Q: A leucine near the end of a helix sits at the heart of this site, on a helix-turn-helix transcriptional regulator from Comamonadaceae.

The target is: MQTLKPIRSLLGVTQKELGVGIECSQGNIANYESGLQSMPVHVAVRLIDFALGRGLSVTLDQVYGRDPLPELAQPAAQEQGHA

The starting nanobody is: EVQLVESGGGLVQPGGSLRLSCAASGFTFDDFAMSWVRQAPGKGLEWVSYISDAGDRTNYADSVKGRFTISRDNSKNTLYLQMNSLRAEDTASYYCARGIFGPLPGGVWGQGTLVTVSS

Computed backbone of the complex, before any changes:
């Protein structure tokens, strides 16, 4: 899916790190990014939750490319990220 | 090993300029958006600026907009912050970070470089 690498780039994580965060192998992440495998909805929900924990708010429509990724303003406040 | 190393800080008078650099190693630099954050003495972290992986999208905190310019050279694995018209309130340690957000738990960020703006 062509949206996953841009989202991962914004989050600042490798495929391996994202895999840990959304409970997928690095190989699964690589296959989703290349389009060899479609991301299941339950994995996309974990991606949205992972992104939100890092201050990036995305919707399912943005993840699946039906809507454009959000305009990047100042990151959403993340109280833990300031500690 | 993944590293970000900031440099270019120093003592400067109000109205002066500095250019900060951030050397990246141990990862594919042009795969990631990058950001600058700062921490004034005794204060919390303040996001300053972000730049996309290709360098074609940028944004700035309102407090620095028009005075600071973020840039990157992907061929040199280096992130820059040009700071002009510096003010006393810009005094802080400046950190570069991987991703559009500042330092997060488990995030990749450097040791910081101190900028002091004082007459």
């Amino acid at each position: 899916m062509q949206t996953l690498k841009p989202i991962r780039s914004l989050l600042g994580v490798t495929q391996k790190e994202l895999g840990v965060g959304i409970e997928c192998s690095q190989g699964n992440i690589a296959n989703y990014e290349s389009g060899l495998q479609s991301m299941p909805v339950h994995v996309a929900v974990r991606l949205i939750d992972f992104a939100l924990g890092r201050g990036l708010s995305v919707t399912l429509d943005q993840v699946y490319g039906r809507d454009p990724l959000p305009e990047l303003a100042q990151p959403a406040a993340q109280e833990q990220g300031h500690a | 090993e993944v590293q970000l190393v900031e440099s270019g800080g120093g003592l400067v008078q109000p109205g002066g300029s500095l250019r900060l650099s951030c050397a990246a190693s141990g990862f594919t630099f042009d795969d990631f958006a990058m950001s600058w954050v700062r921490q004034a003495p005794g204060k919390g972290l303040e996001w300053v600026s972000y730049i996309s992986d290709a360098g074609d999208r940028t944004n700035y905190a309102d407090s620095v907009k028009g005075r600071f310019t973020i840039s990157r050279d992907n061929s040199k694995n280096t992130l820059y912050l040009q700071m002009n018209s510096l003010r006393a309130e810009d005094t802080a340690s400046y950190y570069c970070a991987r991703g559009i957000f500042g330092p997060l738990p488990g995030g990749v960020w450097g040791q910081g470089t101190l900028v002091t703006v004082s007459s």

How do they meet?

A: Every structure and outcome here is predicted, with no input from binding measurements. Numbering is sequential along each chain, not an antibody scheme.

That leucine, target L10, touches binder A33 in CDR1 and I100 in CDR3, whose backbones hydrogen-bond to those of target S9 and L10, respectively. Binder D31 forms a salt bridge with target K5, and binder R98 another with target E17. Binder Y50 and N59 meet target L72, while framework W47 rests on target P75. Each design is built on, and compared with, the best so far, called the template.

Q: What does S52→N do in CDR2?

A: Predicted affinity stays about level. Neither serine nor asparagine holds a steady contact with the target. Binder I100 picks up target P75, but the template stays as it is.

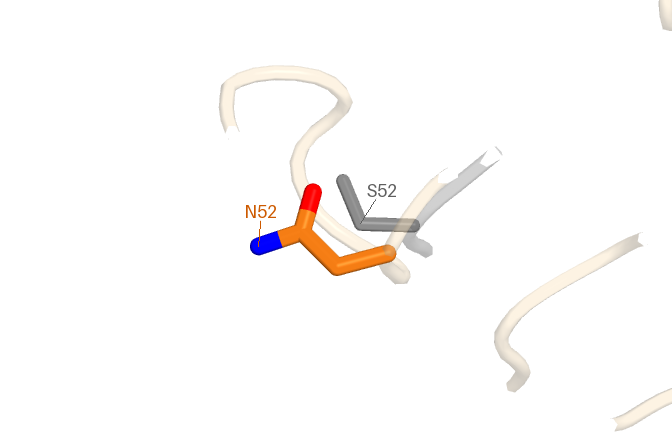
S52→N, with old side chains gray, new ones orange and target residues blue, though none is close enough to appear here. Throughout, dashed lines are the polar contacts of just the one model drawn; some don't hold up in repeat predictions, and the text doesn't count them.

Q: And Y50→L, also in CDR2?

A: This design ranks better and becomes the template. Leucine lies against target L72 as tyrosine does, but the pose shifts: binder R57 reaches target L72 and binder I100 reaches target L56, while binder F101 leaves target R54 and L56. The smaller nonpolar side chain may let the surfaces settle together differently.

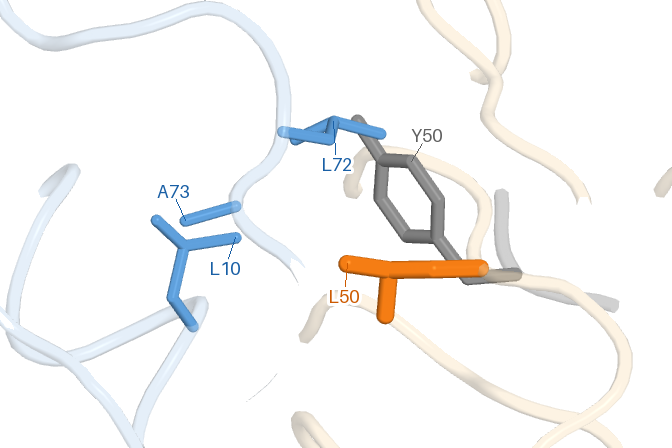
Y50→L with target L10, L72 and A73.

Q: What about I100→P + F101→G in CDR3?

A: Predicted affinity falls. I100 has a backbone hydrogen bond to target L10 and nestles against target L10, G55 and L56; proline only touches target L11. Glycine gives up F101's contact with target P75. Proline lacks an amide hydrogen and constrains the backbone, which could explain the lost bond, but this design does not separate the two changes.

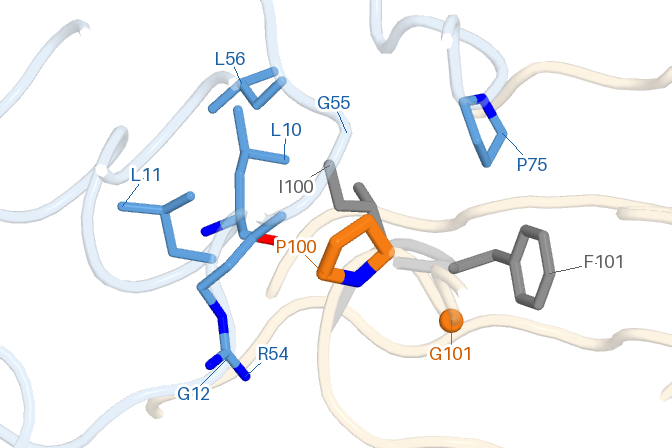
I100→P + F101→G with target L10, L11, G55, L56 and P75.

Q: How does L50→R + P103→H fare?

A: It ranks worse, and its placement on the target is too uncertain to read contacts. In the template, L50 touches target L72, while P103 in CDR3 has no steady partner. A charge beside that leucine may be unwelcome, though either change could contribute.

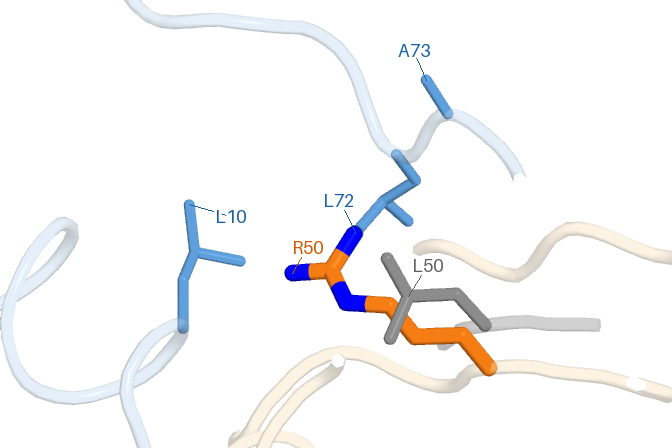
L50→R with target L10, L72 and A73.

Q: What happens with G102→Y in CDR3?

A: Predicted affinity rises sharply, making this the template. Glycine has no steady contact, whereas tyrosine lies against target R54. An aromatic ring suits arginine's long chain and flat charged group, which apparently outweighs binder F101 leaving target P75 and binder L104 leaving target R54.

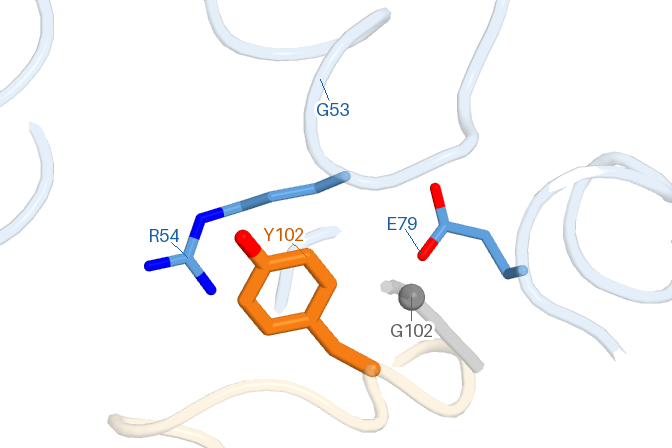
G102→Y with target G53, R54 and E79.

Q: And N59→W in CDR2?

A: The design is predicted to bind worse. Tryptophan still touches target L72 but loses asparagine's hydrogen bond to its backbone. The pose shifts, and binder R57 also leaves that leucine. Extra bulk seems a poor substitute for a well-placed polar group.

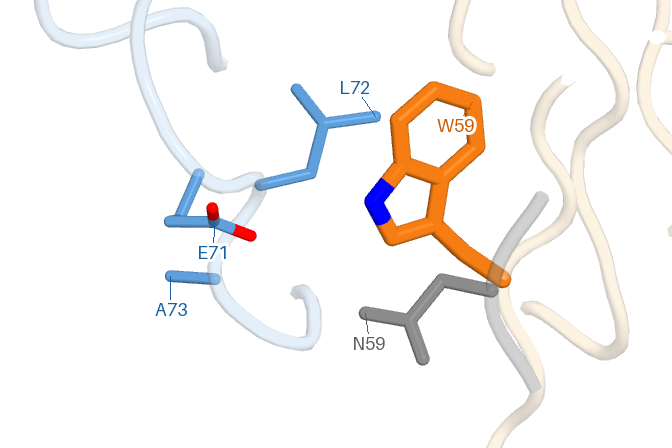
N59→W with target E71, L72 and A73.

Q: What does Y102→K do?

A: It ranks worse. Lysine keeps contact with target R54 and adds a salt bridge to target E79, and binder L104 returns to target R54. Even so, a ring may suit that arginine better than another positive charge, and exposed salt bridges often repay little of the cost of shedding water.

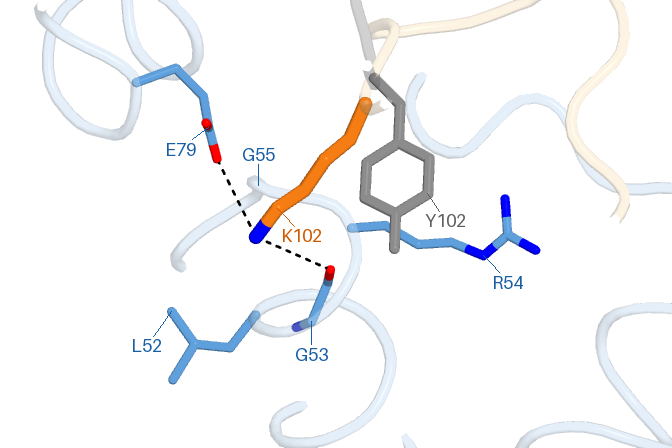
Y102→K with target G53, R54, G55 and E79.

Q: How about F32→I + F101→M, in CDR1 and CDR3?

A: Predicted affinity falls steeply. Isoleucine keeps target G12 and V13 but loses T14; methionine grazes target R54 where phenylalanine grazes P75. Binder Y102 comes off target R54 and binder N59 stops resting on target L72, although binder D31 gains a salt bridge to target R8. The cost may be spread across the interface, with neither change isolated.

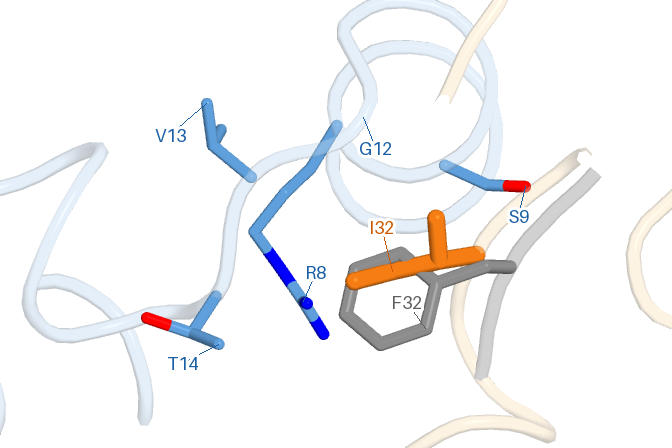
F32→I with target G12, V13 and T14.

Q: What comes of R98→Y + Y102→F, both in CDR3?

A: This design ranks far worse. Tyrosine at 98 still touches target G12, but loses arginine's hydrogen bond to that backbone and its salt bridge to target E17. Phenylalanine at 102 has no steady hold on target R54. The pose shifts and CDR1 loses contacts, which new salt bridges to target K5 and R8 apparently cannot offset.

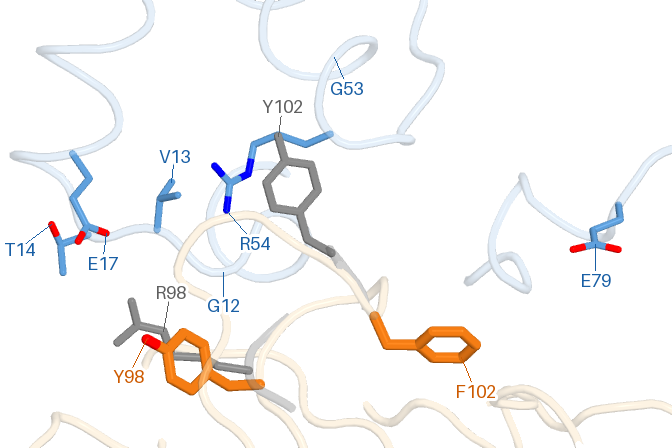
R98→Y + Y102→F with target G12, E17 and R54.

Q: And G99→V in CDR3?

A: It is predicted to bind far worse. Glycine lightly brushes target S9, L10, L11 and G12, and with valine no reliable binding arrangement emerges. There may be no room for a side chain so close to that stretch.

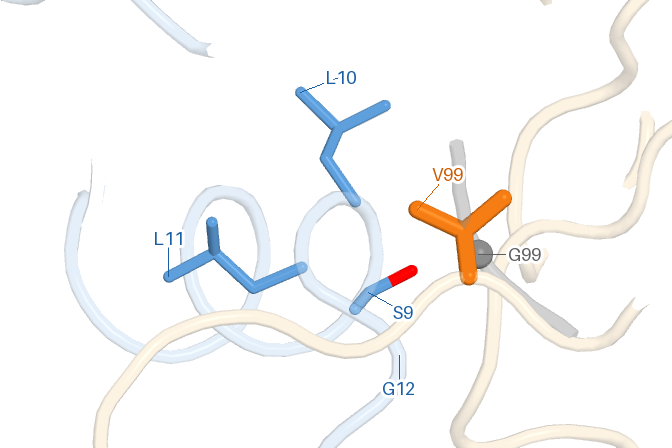
G99→V laid onto the template's pose, with target S9, L10, L11 and G12.

Q: What about G99→L?

A: Predicted affinity again falls a long way, and the binder cannot be placed with confidence. Leucine branches farther from the backbone than valine, so the trouble probably goes beyond valine's particular shape.

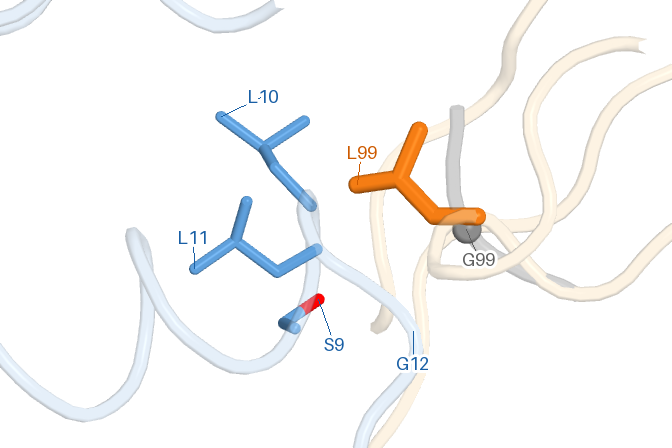
G99→L laid onto the template's pose, with target S9, L10, L11 and G12.

Q: And S52→D + G99→S?

A: The pair ranks far worse, with no trustworthy pose. In the template, S52 only skims target L72. Even serine may be too large at 99, or the loop may need glycine's backbone freedom, but the new aspartate could also contribute.

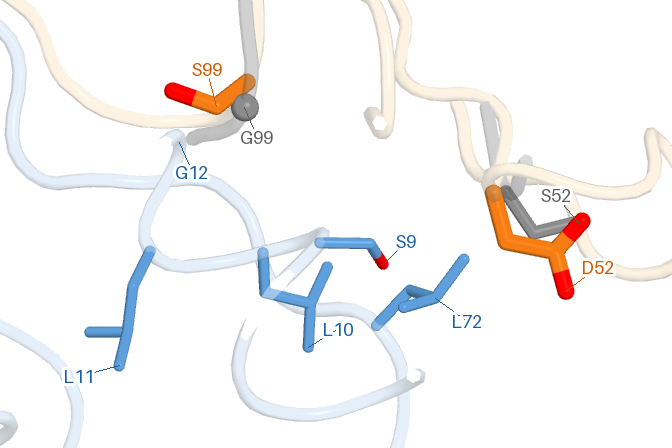
S52→D + G99→S with target S9, L10, L11, G12 and L72.

Q: What does F32→L do?

A: The ranking is about the same, so the template keeps F32. Leucine holds target G12 and V13 but not T14. Binder D31 and D53 gain salt bridges to target R8 and K5, respectively, and binder S52 takes over from N59 in leaning on target L72. Gains and losses may roughly cancel.

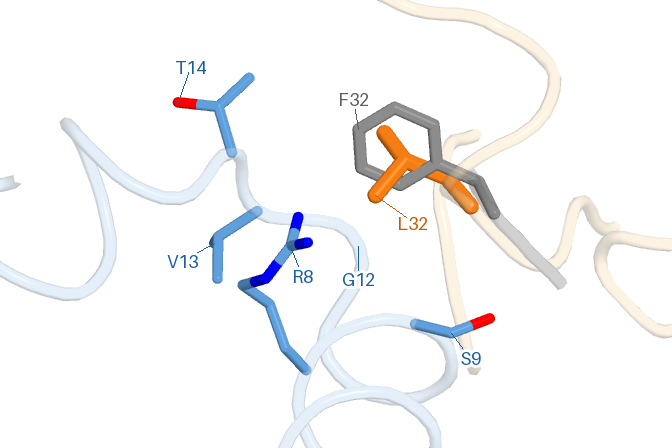
F32→L with target G12, V13 and T14.

Q: How does T58→N + L104→R fare, in CDR2 and CDR3?

A: Predicted affinity rises, and both changes enter the template. Asparagine loses threonine's faint touch on target L72, while arginine grazes target G53 where leucine has no steady partner. Binder I100 also loses target G55. These contacts do not explain the gain.

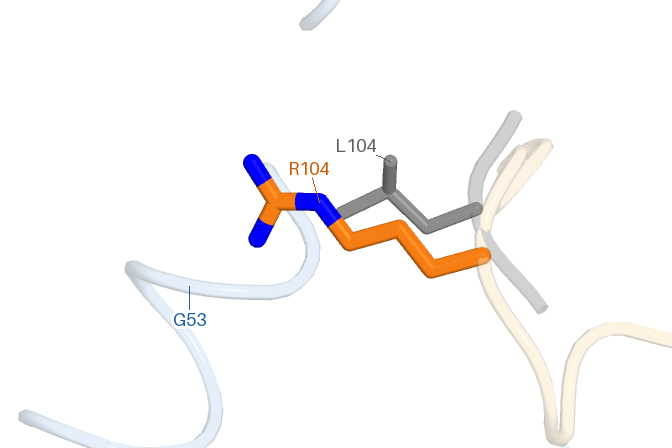
L104→R with target G53.

Q: What about S52→N + F101→G?

A: This design is predicted to bind better and becomes the template. Asparagine just reaches target L72, where serine has no steady contact, and glycine brushes target P75 where phenylalanine brushes R54. The neighbors gain more: binder I100 settles against target L10, and binder Y102 against target G55 and P75. Glycine may free the loop to seat them, but neither change is tested alone on this template.

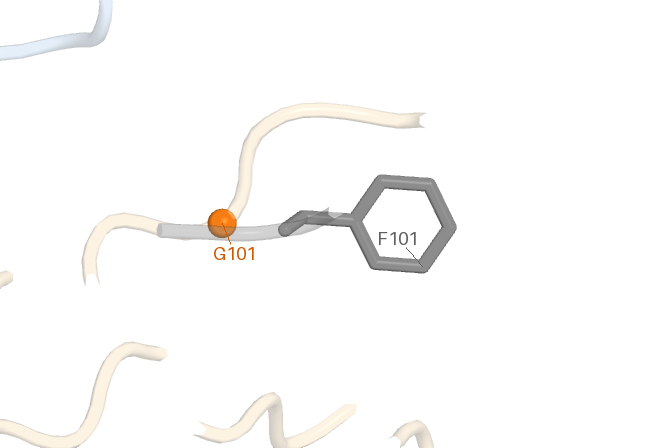
F101→G, with no target residue near enough to draw.

Q: What happens with R98→I?

A: Predicted affinity falls sharply. Isoleucine touches target G12 but can neither hydrogen-bond to it through its side chain nor pair with target E17. Binder Y102 also loses target P75. This single change suggests that arginine's charged tip is what matters.

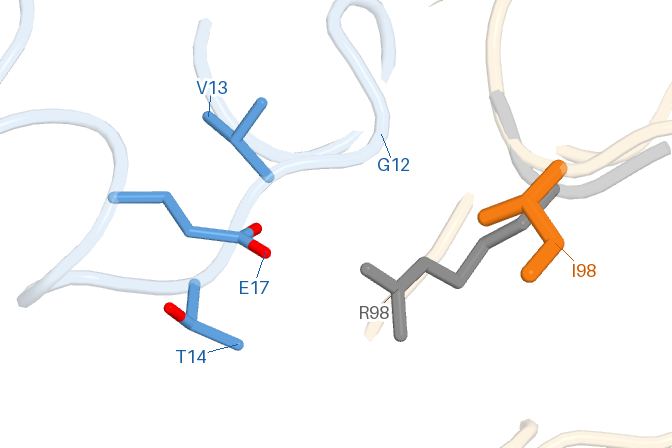
R98→I with target G12, V13, T14 and E17.

Q: And L50→R on its own?

A: It ranks far worse. Arginine gives up leucine's contact with target L72 and only skims target L10 and E71. Binder W47 loses target A73, and binder Y102 loses target P75. A long, charged side chain seems ill suited to this nonpolar patch.

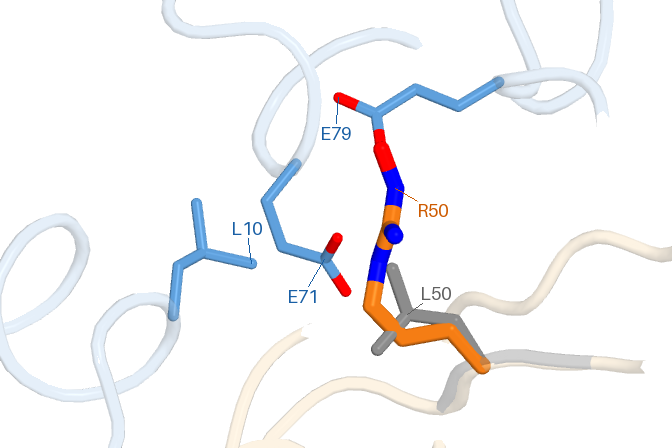
L50→R, with the old binder laid onto the new pose beside target L10, E71 and E79.

Q: What does A33→V + I100→L do?

A: The design is predicted to bind far worse. Both positions keep their backbone hydrogen bonds; valine adds a close contact with target S9, and leucine loses target G55 while keeping L10, L56 and P75. Such small differences do not explain so large a drop, though a tight fit may be sensitive to shape.

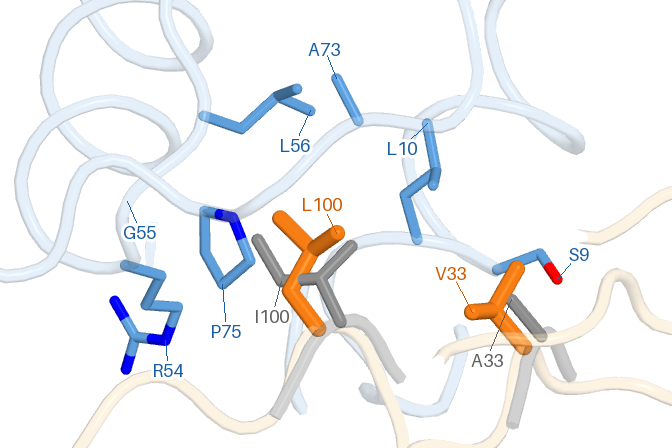
A33→V + I100→L with target S9, L10, G55, L56 and P75.

Q: And R98→Q + R104→P?

A: This pair ranks far worse. Glutamine only grazes target G12, without the hydrogen bond or the salt bridge to target E17. Proline removes R104's contact with target R54, along with their close approach of like charges. The pose shifts, binder D31 and A33 each lose a hydrogen bond to target S9, and binder Y102 leaves target G55. That fits the other replacements of R98, though proline may add to the cost.

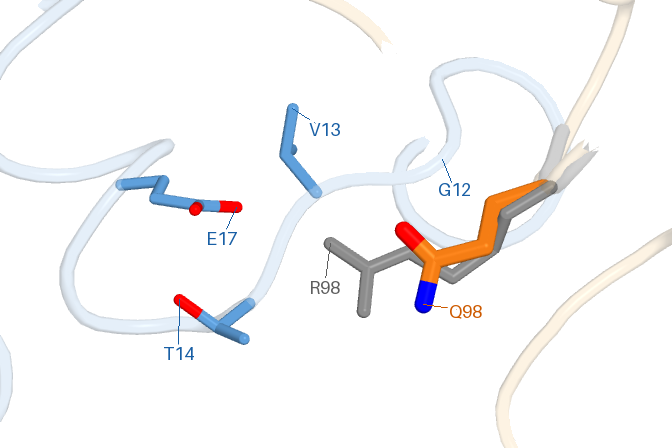
R98→Q with target G12, V13, T14 and E17.

Q: Which design ranks best overall?

A: The one carrying Y50→L + S52→N + T58→N + F101→G + G102→Y + L104→R. It ranks far better than the start, and its interface is predicted with confidence.

Its sequence is: EVQLVESGGGLVQPGGSLRLSCAASGFTFDDFAMSWVRQAPGKGLEWVSLINDAGDRNNYADSVKGRFTISRDNSKNTLYLQMNSLRAEDTASYYCARGIGYPRPGGVWGQGTLVTVSS

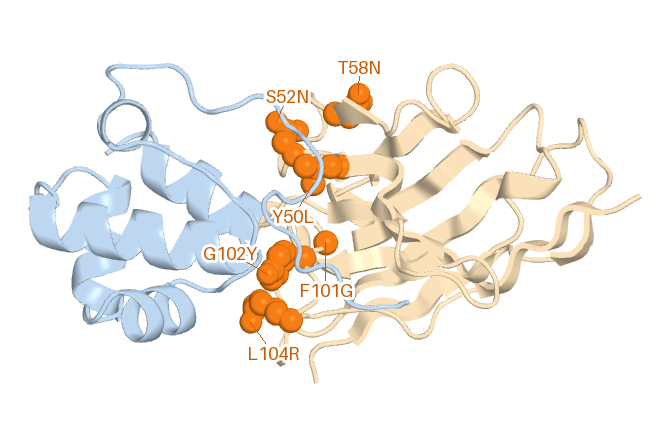
The final complex, with the target pale blue, the binder pale orange and side chains that differ from the start as orange spheres.

Q: What does this target want from a binder?

A: The predictions favor a close backbone fit along target S9 to G12, supplied by binder D31, A33, G99 and I100, with D31 also pairing with target K5. They favor arginine at binder 98, reaching both the backbone of target G12 and the charge of target E17. Binder 32 accepts phenylalanine or leucine against target G12 and V13.

At target L72, they favor leucine at binder 50 and a hydrogen-bonding asparagine at 59, with binder W47 covering target A73 to P75. Around target R54, they favor tyrosine at binder 102. Binder N52 with G101, and N58 with R104, are supported only as pairs.

They disfavor replacing binder R98, adding a side chain at 99, and placing arginine at 50, tryptophan at 59 or lysine at 102. Designs that alter A33 or I100 also rank worse, though always with a second change, so keeping both is the cautious choice.